Biochemist: The target is a tautomerase from Actinomycetes: MPLIQVDLERGLYESSHEAISSAIHDAQIEALGIPADDRFQVFRPHAEGELKFDPGYNGVDRRSLLLIQVTAVHMYPVAVKRKFFETVVAKLAPLGVRAEDVLISLVENGFEDWYAGK

The starting minibinder is: SEAELRELREDVEFLMVEFRKHARAAFGPDGGEEELADFQKMFAENADNPAVLRQMIKELMKKTYELFKMLQ

Predicted structure:
């Protein structure tokens, strides 16, 4: 069960959060092979000025921030994780989300590090 | 390509290690041995077949995720 935390501008949240939710979830299914029912997402809309970022980090022209923090159990090869990032970005592009504005961080933990009701 | 094929093999090898580790955690030392032996044979017979390797990656991820759910 990957946990997805999304920090974004409130305007983008209001216009697109359901489509963004589906894009990320579909990327998890396609790239990570999770069950379709396995959706755990938290959206955090922000007011102007709350999302701080380096506009030129990694040599791109970043104009806004869509931050996706992923917590997942350590079980995926590096190539699979890279494909997952690419798939998320590709599915967000039709929604008007620029690749340069997306930041994804994956934090892995152990099987023993989760509690999900029991 | 040769680079793509090498990457697919590395992915399958990584996933078989992860599957074994978690199958042993879920079922004890003999747990998952038949499935692992099947994966090892399929890998040995298909190491040059990208379509089979990609399918193995999907199946190993699915099986390991099922073990994760069992261990919660």
């Amino acid at each position: 069960m990957p946990l997805i935390q999304v920090d974004l501008e409130r305007g983008l949240y209001e216009s697109s959060h359901e489509a963004i939710s589906s894009a990320i979830h579909d990327a998890q299914i396609e790239a990570l092979g999770i069950p379709a029912d396995d959706r755990f997402q938290v959206f955090r809309p922000h007011a102007e000025g709350e999302l701080k970022f380096d506009p030129g980090y990694n040599g791109v022209d970043r104009r806004s921030l869509l931050l996706i923090q992923v917590t997942a159990v350590h079980m995926y090869p590096v190539a699979v994780k890279r494909k997952f990032f690419e798939t998320v970005v590709a599915k967000l592009a039709p929604l008007g989300v620029r690749a340069e504005d997306v930041l994804i961080s994956l934090v892995e933990n152990g099987f023993e590090d989760w509690y999900a009701g029991k | 390509s040769e680079a793509e094929l090498r990457e697919l093999r590395e992915d399958v090898e990584f996933l078989m290690v992860e599957f074994r580790k978690h199958a042993r955690a879920a079922f004890g030392p003999d747990g998952g041995e038949e499935e692992l032996a099947d994966f090892q044979k399929m890998f040995a017979e298909n190491a040059d077949n990208p379509a089979v390797l990609r399918q193995m990656i999907k199946e190993l991820m699915k099986k390991t995720y099922e073990l994760f759910k069992m261990l919660q």

Structural biologist: All structures and outcomes here are computed rather than measured, with each effect judged by comparing predicted interfaces.

Biochemist: What does the binder replacement E18M do?

Structural biologist: E18, on binder helix 1, only grazes target H74. Predicted binding is essentially unchanged, although methionine rests against target H74 and M75. The starting design remains the template, the best design so far.

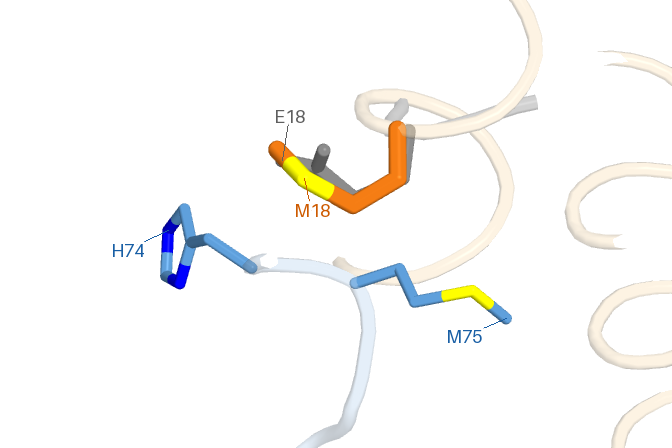
E18M beside target H74 and M75, with the old side chain gray, the new one orange and target residues blue. The close-ups each come from a single predicted structure, whose polar contacts are dashed; the description keeps to bonds found in a majority of the models.

Biochemist: And F14L with Y65V?

Structural biologist: Binder F14 covers the target loop from H74 to P77. Y65, on binder helix 3, hydrogen-bonds to target D38 and the M1 backbone. The pair brings a large predicted loss. Leucine reaches only target P77 and valine makes neither bond, so either smaller side chain could be responsible.

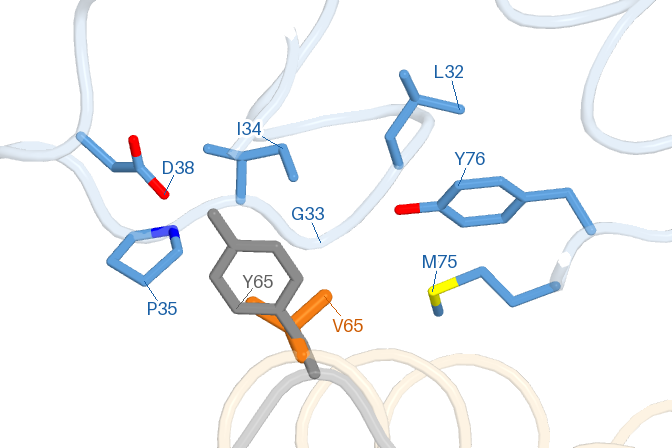
Y65V with target residues including P35, D38 and M75.

Biochemist: What about E18K with M61L?

Structural biologist: Binder E18 skims target H74, while M61, on helix 3, touches target Y76 and V80. Together the replacements are predicted to boost binding, and both enter the template. Lysine hydrogen-bonds to target H74 and meets M75, leucine retains target Y76, and binder K21 and A25 now reach target F111. The new bond may help, but neither replacement is tested alone.

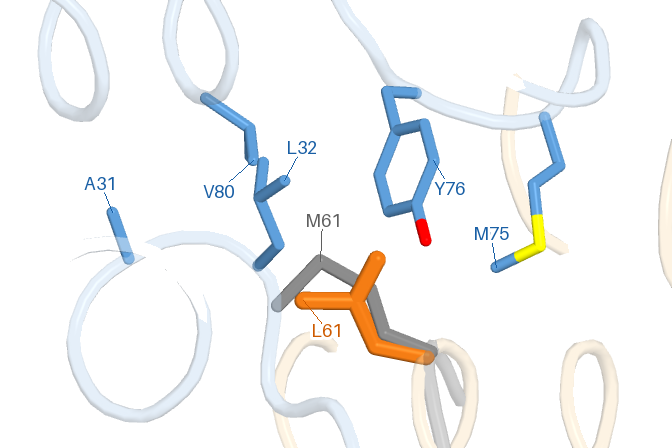
M61L with target residues including Y76 and V80.

Biochemist: How does L71I fare?

Structural biologist: L71, near the end of binder helix 3, leans on target F111. Isoleucine is strongly disfavored by the calculation. It still touches F111, so the contacts don't explain the result.

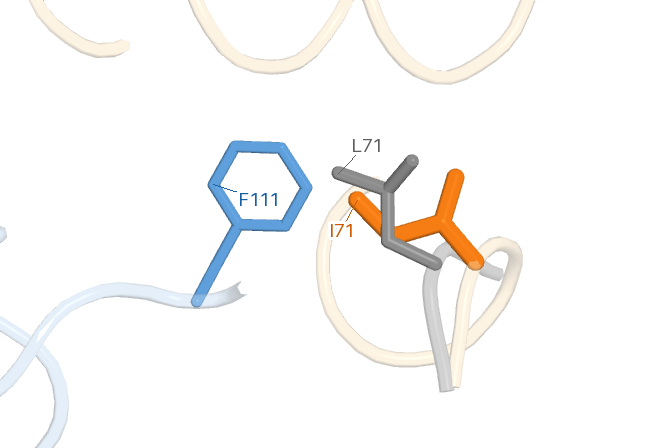
L71I beside target F111.

Biochemist: And H22F?

Structural biologist: H22, on binder helix 1, contacts target M75 and F111. This trial gives a predicted gain, and F22 joins the template. Phenylalanine keeps both contacts and adds target V73, probably because a larger, nonpolar ring suits this hydrophobic patch.

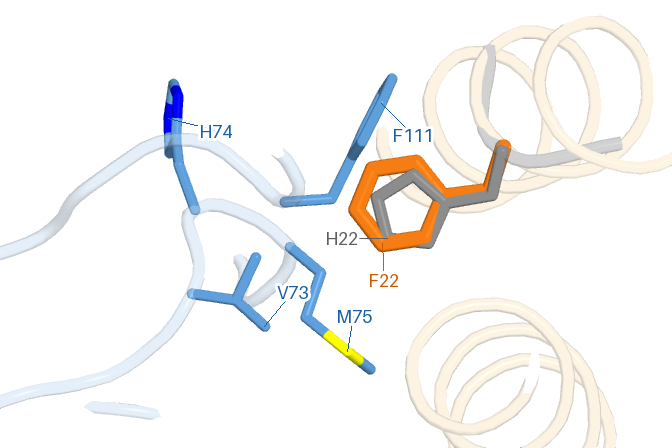
H22F with target V73, H74, M75 and F111.

Biochemist: What does L71I do on this template?

Structural biologist: Binder L71 still lies against target F111. This time the calculation is indifferent, and leucine stays. Isoleucine again preserves the contact, so its effect seems to depend on the surroundings, which now include binder F22.

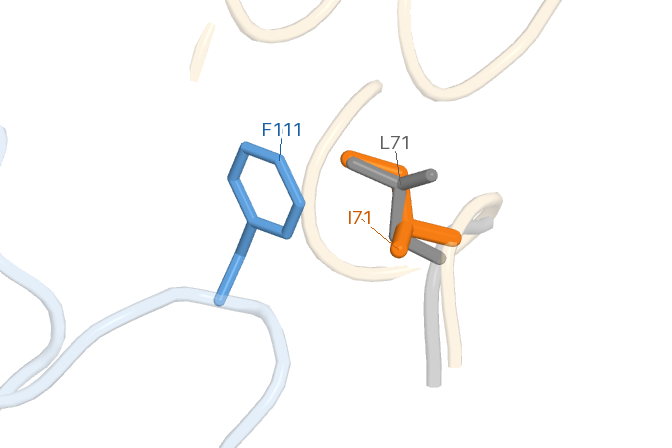
L71I next to target F111.

Biochemist: What happens with L15R?

Structural biologist: L15, on binder helix 1, sits against target P77. The replacement is predicted to diminish binding sharply. Arginine only brushes target M75, P77 and V80, and binder D11 and L61 lose target P77 and Y76, respectively. A long, charged side chain probably fits this nonpolar spot poorly.

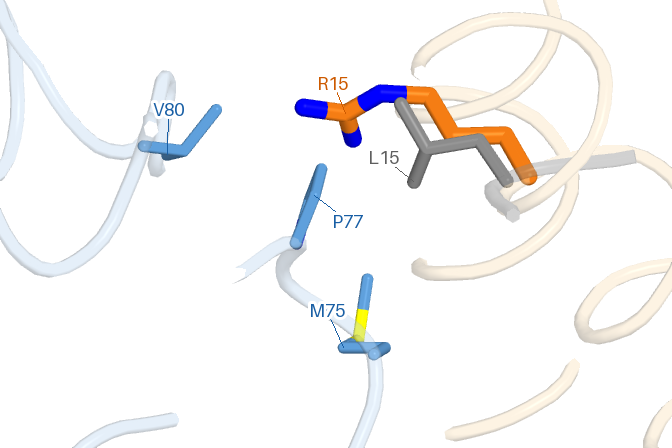
L15R with target M75, P77 and V80.

Biochemist: And I57W with Y65M?

Structural biologist: On binder helix 3, I57 scarcely reaches target V80, while Y65 bonds to target M1 and D38 and lies along I34, P35 and M75. The predicted loss is large. Tryptophan settles against target V80, but methionine gives up target M1, P35 and D38. Losing the aromatic ring is a plausible cause, though tryptophan's bulk may contribute.

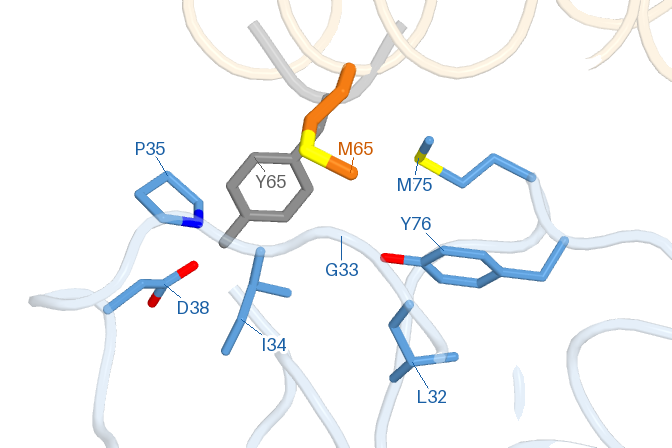
Y65M with target residues including G33, I34, D38 and M75.

Biochemist: What about D11H?

Structural biologist: D11, on binder helix 1, touches target P77. The calculation strongly disfavors histidine. It adds target V80, but binder L15 loses target P77, binder K21 loses target F111, and binder K18's bond shifts to the target H74 backbone. The bigger ring may displace the helix.

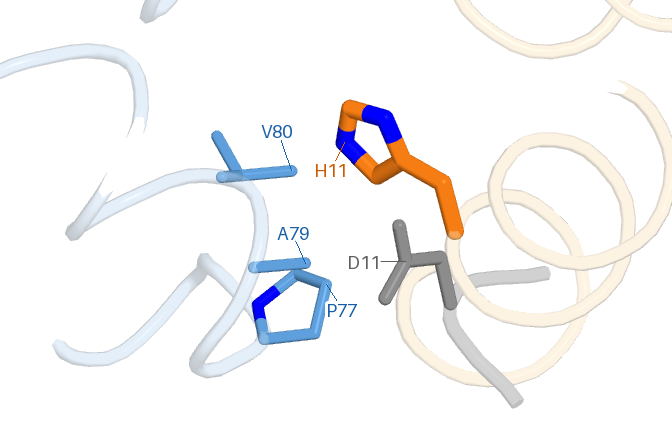
D11H with target P77, A79 and V80.

Biochemist: How does L61W compare?

Structural biologist: Binder L61 rests on target Y76. Tryptophan is predicted to diminish binding greatly. It also reaches target G33 and M75, but binder K18 and F22 lose M75, and binder Y65 loses its bond to target M1. Its bulk seems to crowd out other contacts.

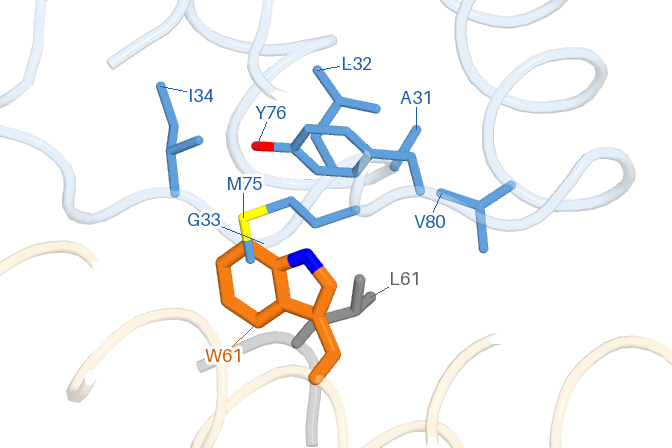
L61W with target residues including G33, M75 and Y76.

Biochemist: And F14P?

Structural biologist: Binder F14 now spans target M75, Y76 and P77. The result is a predicted loss. Proline keeps only the P77 contact and, lacking a backbone amide hydrogen, may also strain helix 1.

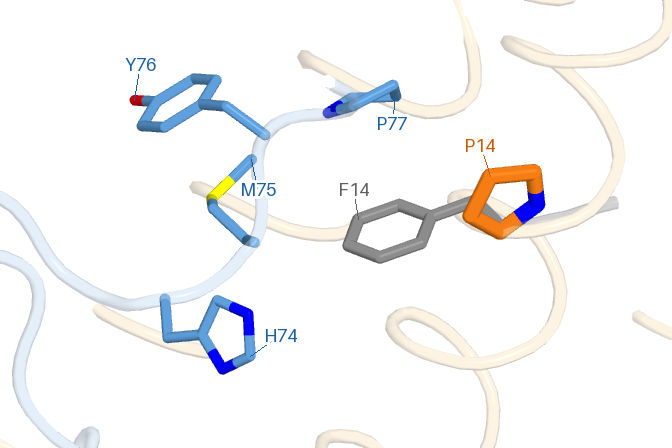
F14P with target H74, M75, Y76 and P77.

Biochemist: What comes of K18E with L71A?

Structural biologist: Binder K18 hydrogen-bonds to target H74, and binder L71 meets target F111. This combination is disfavored by the calculation. Glutamate retains only target M75, and alanine hardly reaches F111. Either the missing bond or the reduced hydrophobic contact could account for it.

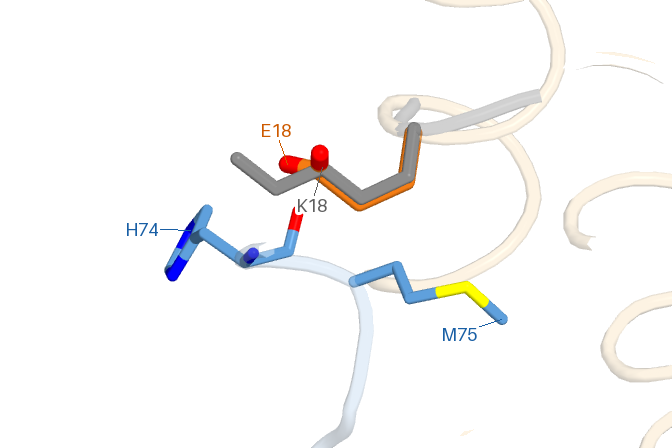
K18E beside target H74 and M75.

Biochemist: And K18R with Y65F?

Structural biologist: Both original binder residues make hydrogen bonds, K18 to target H74 and Y65 to target M1 and D38. Predicted binding holds steady, so the template stands. Arginine bonds to the H74 backbone, while phenylalanine keeps tyrosine's packing without its bonds. The ring may matter more than the hydroxyl, unless arginine is compensating.

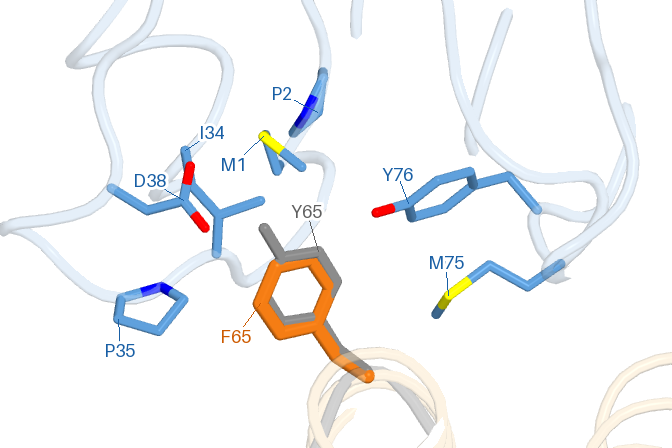
Y65F with target residues including M1, P35 and D38.

Biochemist: What does D11S do?

Structural biologist: Binder D11 lies against target P77. Serine is favored by the calculation and goes into the template. It touches the same proline, so the contacts offer no explanation. Perhaps a small, uncharged side chain is easier to accommodate beside that nonpolar ring.

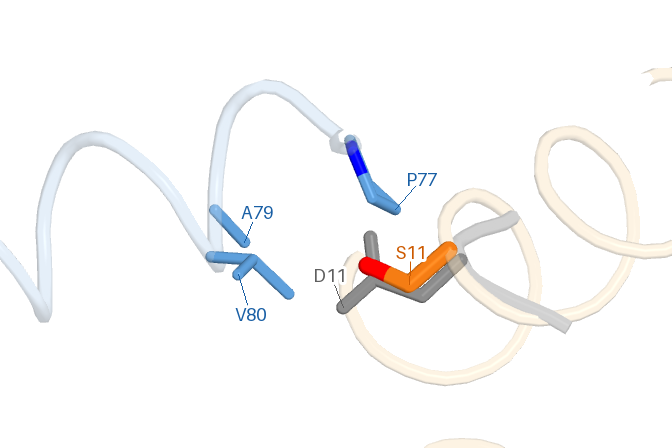
D11S with target P77, A79 and V80.

Biochemist: How about K18S with F22I?

Structural biologist: Binder K18 engages target H74 and M75, and binder F22 covers target V73, M75 and F111. The pair is predicted to diminish binding. Serine bonds to the target M75 backbone but loses H74, while isoleucine merely grazes target F111. Both probably fall short of their partners, though their effects can't be separated.

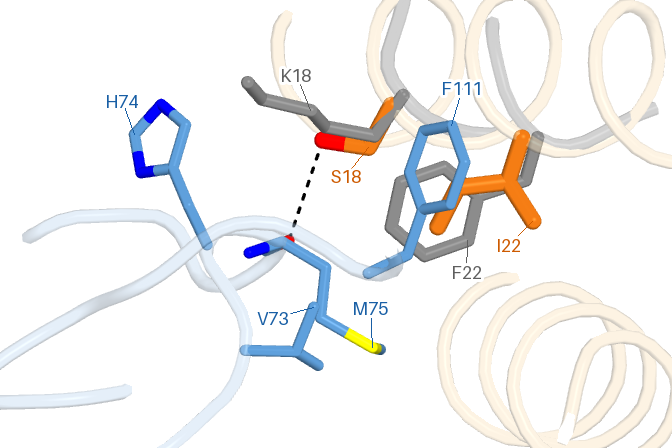
F22I and K18S with target V73, H74, M75 and F111.

Biochemist: And K18H with Y65F?

Structural biologist: As before, binder K18 bonds to target H74, and binder Y65 to target M1 and D38. There is no appreciable predicted change, and neither replacement is kept. Histidine bonds to the H74 backbone and phenylalanine preserves the packing, again suggesting that an aromatic ring is the main need at position 65.

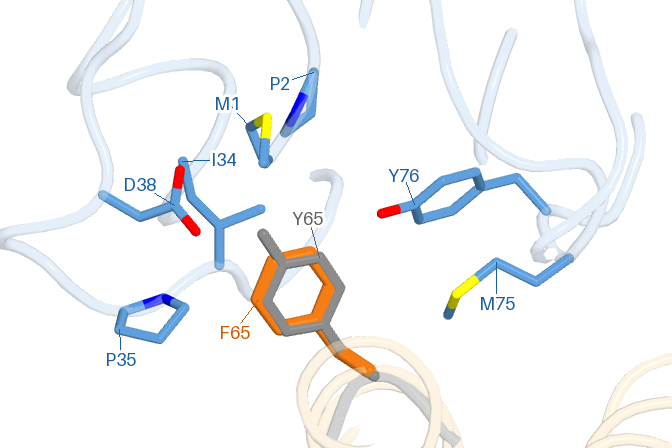
Y65F with target residues including I34, P35 and M75.

Biochemist: What happens with L15F?

Structural biologist: Binder L15 touches target P77. Phenylalanine produces a large predicted loss. It keeps P77 and adds target M75, while binder L61 picks up target L32 and G33. These added contacts don't explain the loss, although the ring may nudge the binder into a poorer position.

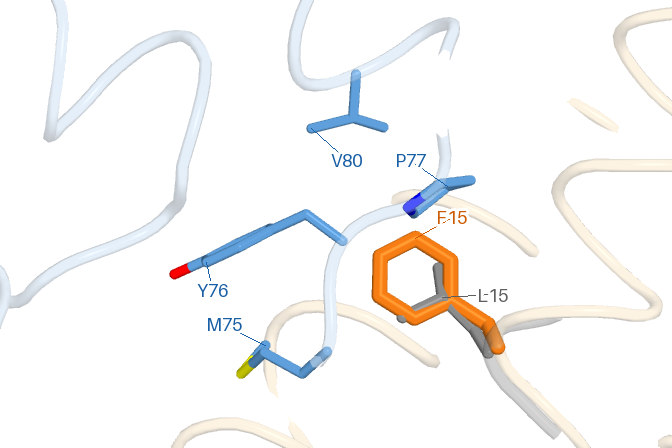
L15F with target M75, Y76, P77 and V80.

Biochemist: Which design is best overall?

Structural biologist: The one carrying D11S, E18K, H22F and M61L, a large predicted gain over the start, with a confidently modelled interface: SEAELRELRESVEFLMVKFRKFARAAFGPDGGEEELADFQKMFAENADNPAVLRQMIKELLKKTYELFKMLQ

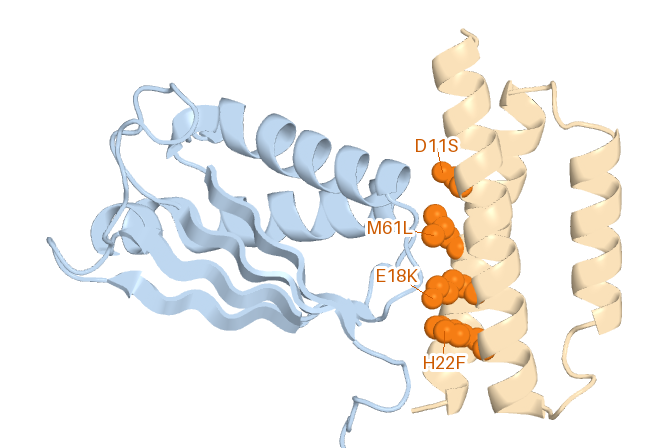
The final complex, with the target pale blue, the binder pale orange and side chains that differ from the start as orange spheres.

Biochemist: So what does this target want from a binder?

Structural biologist: The predictions favor hydrophobic coverage of its loops by helices 1 and 3. That means aromatic rings at binder position 14, over target M75 to P77; at 22, against target V73, M75 and F111; and at 65, beside target M1, P35 and D38. Binder L71 adds contact with target F111. Binder F68 meets target V73, F111 and W114, and binder E7 forms a salt bridge with target R82, though neither is varied.

They also favor a hydrogen-bond donor at binder position 18 that reaches target H74, a small neutral residue at 11, and leucine at 15 and 61. They argue against extra bulk at 11, 15 or 61, arginine at 15, proline at 14, and combinations that remove the interface's aromatic rings.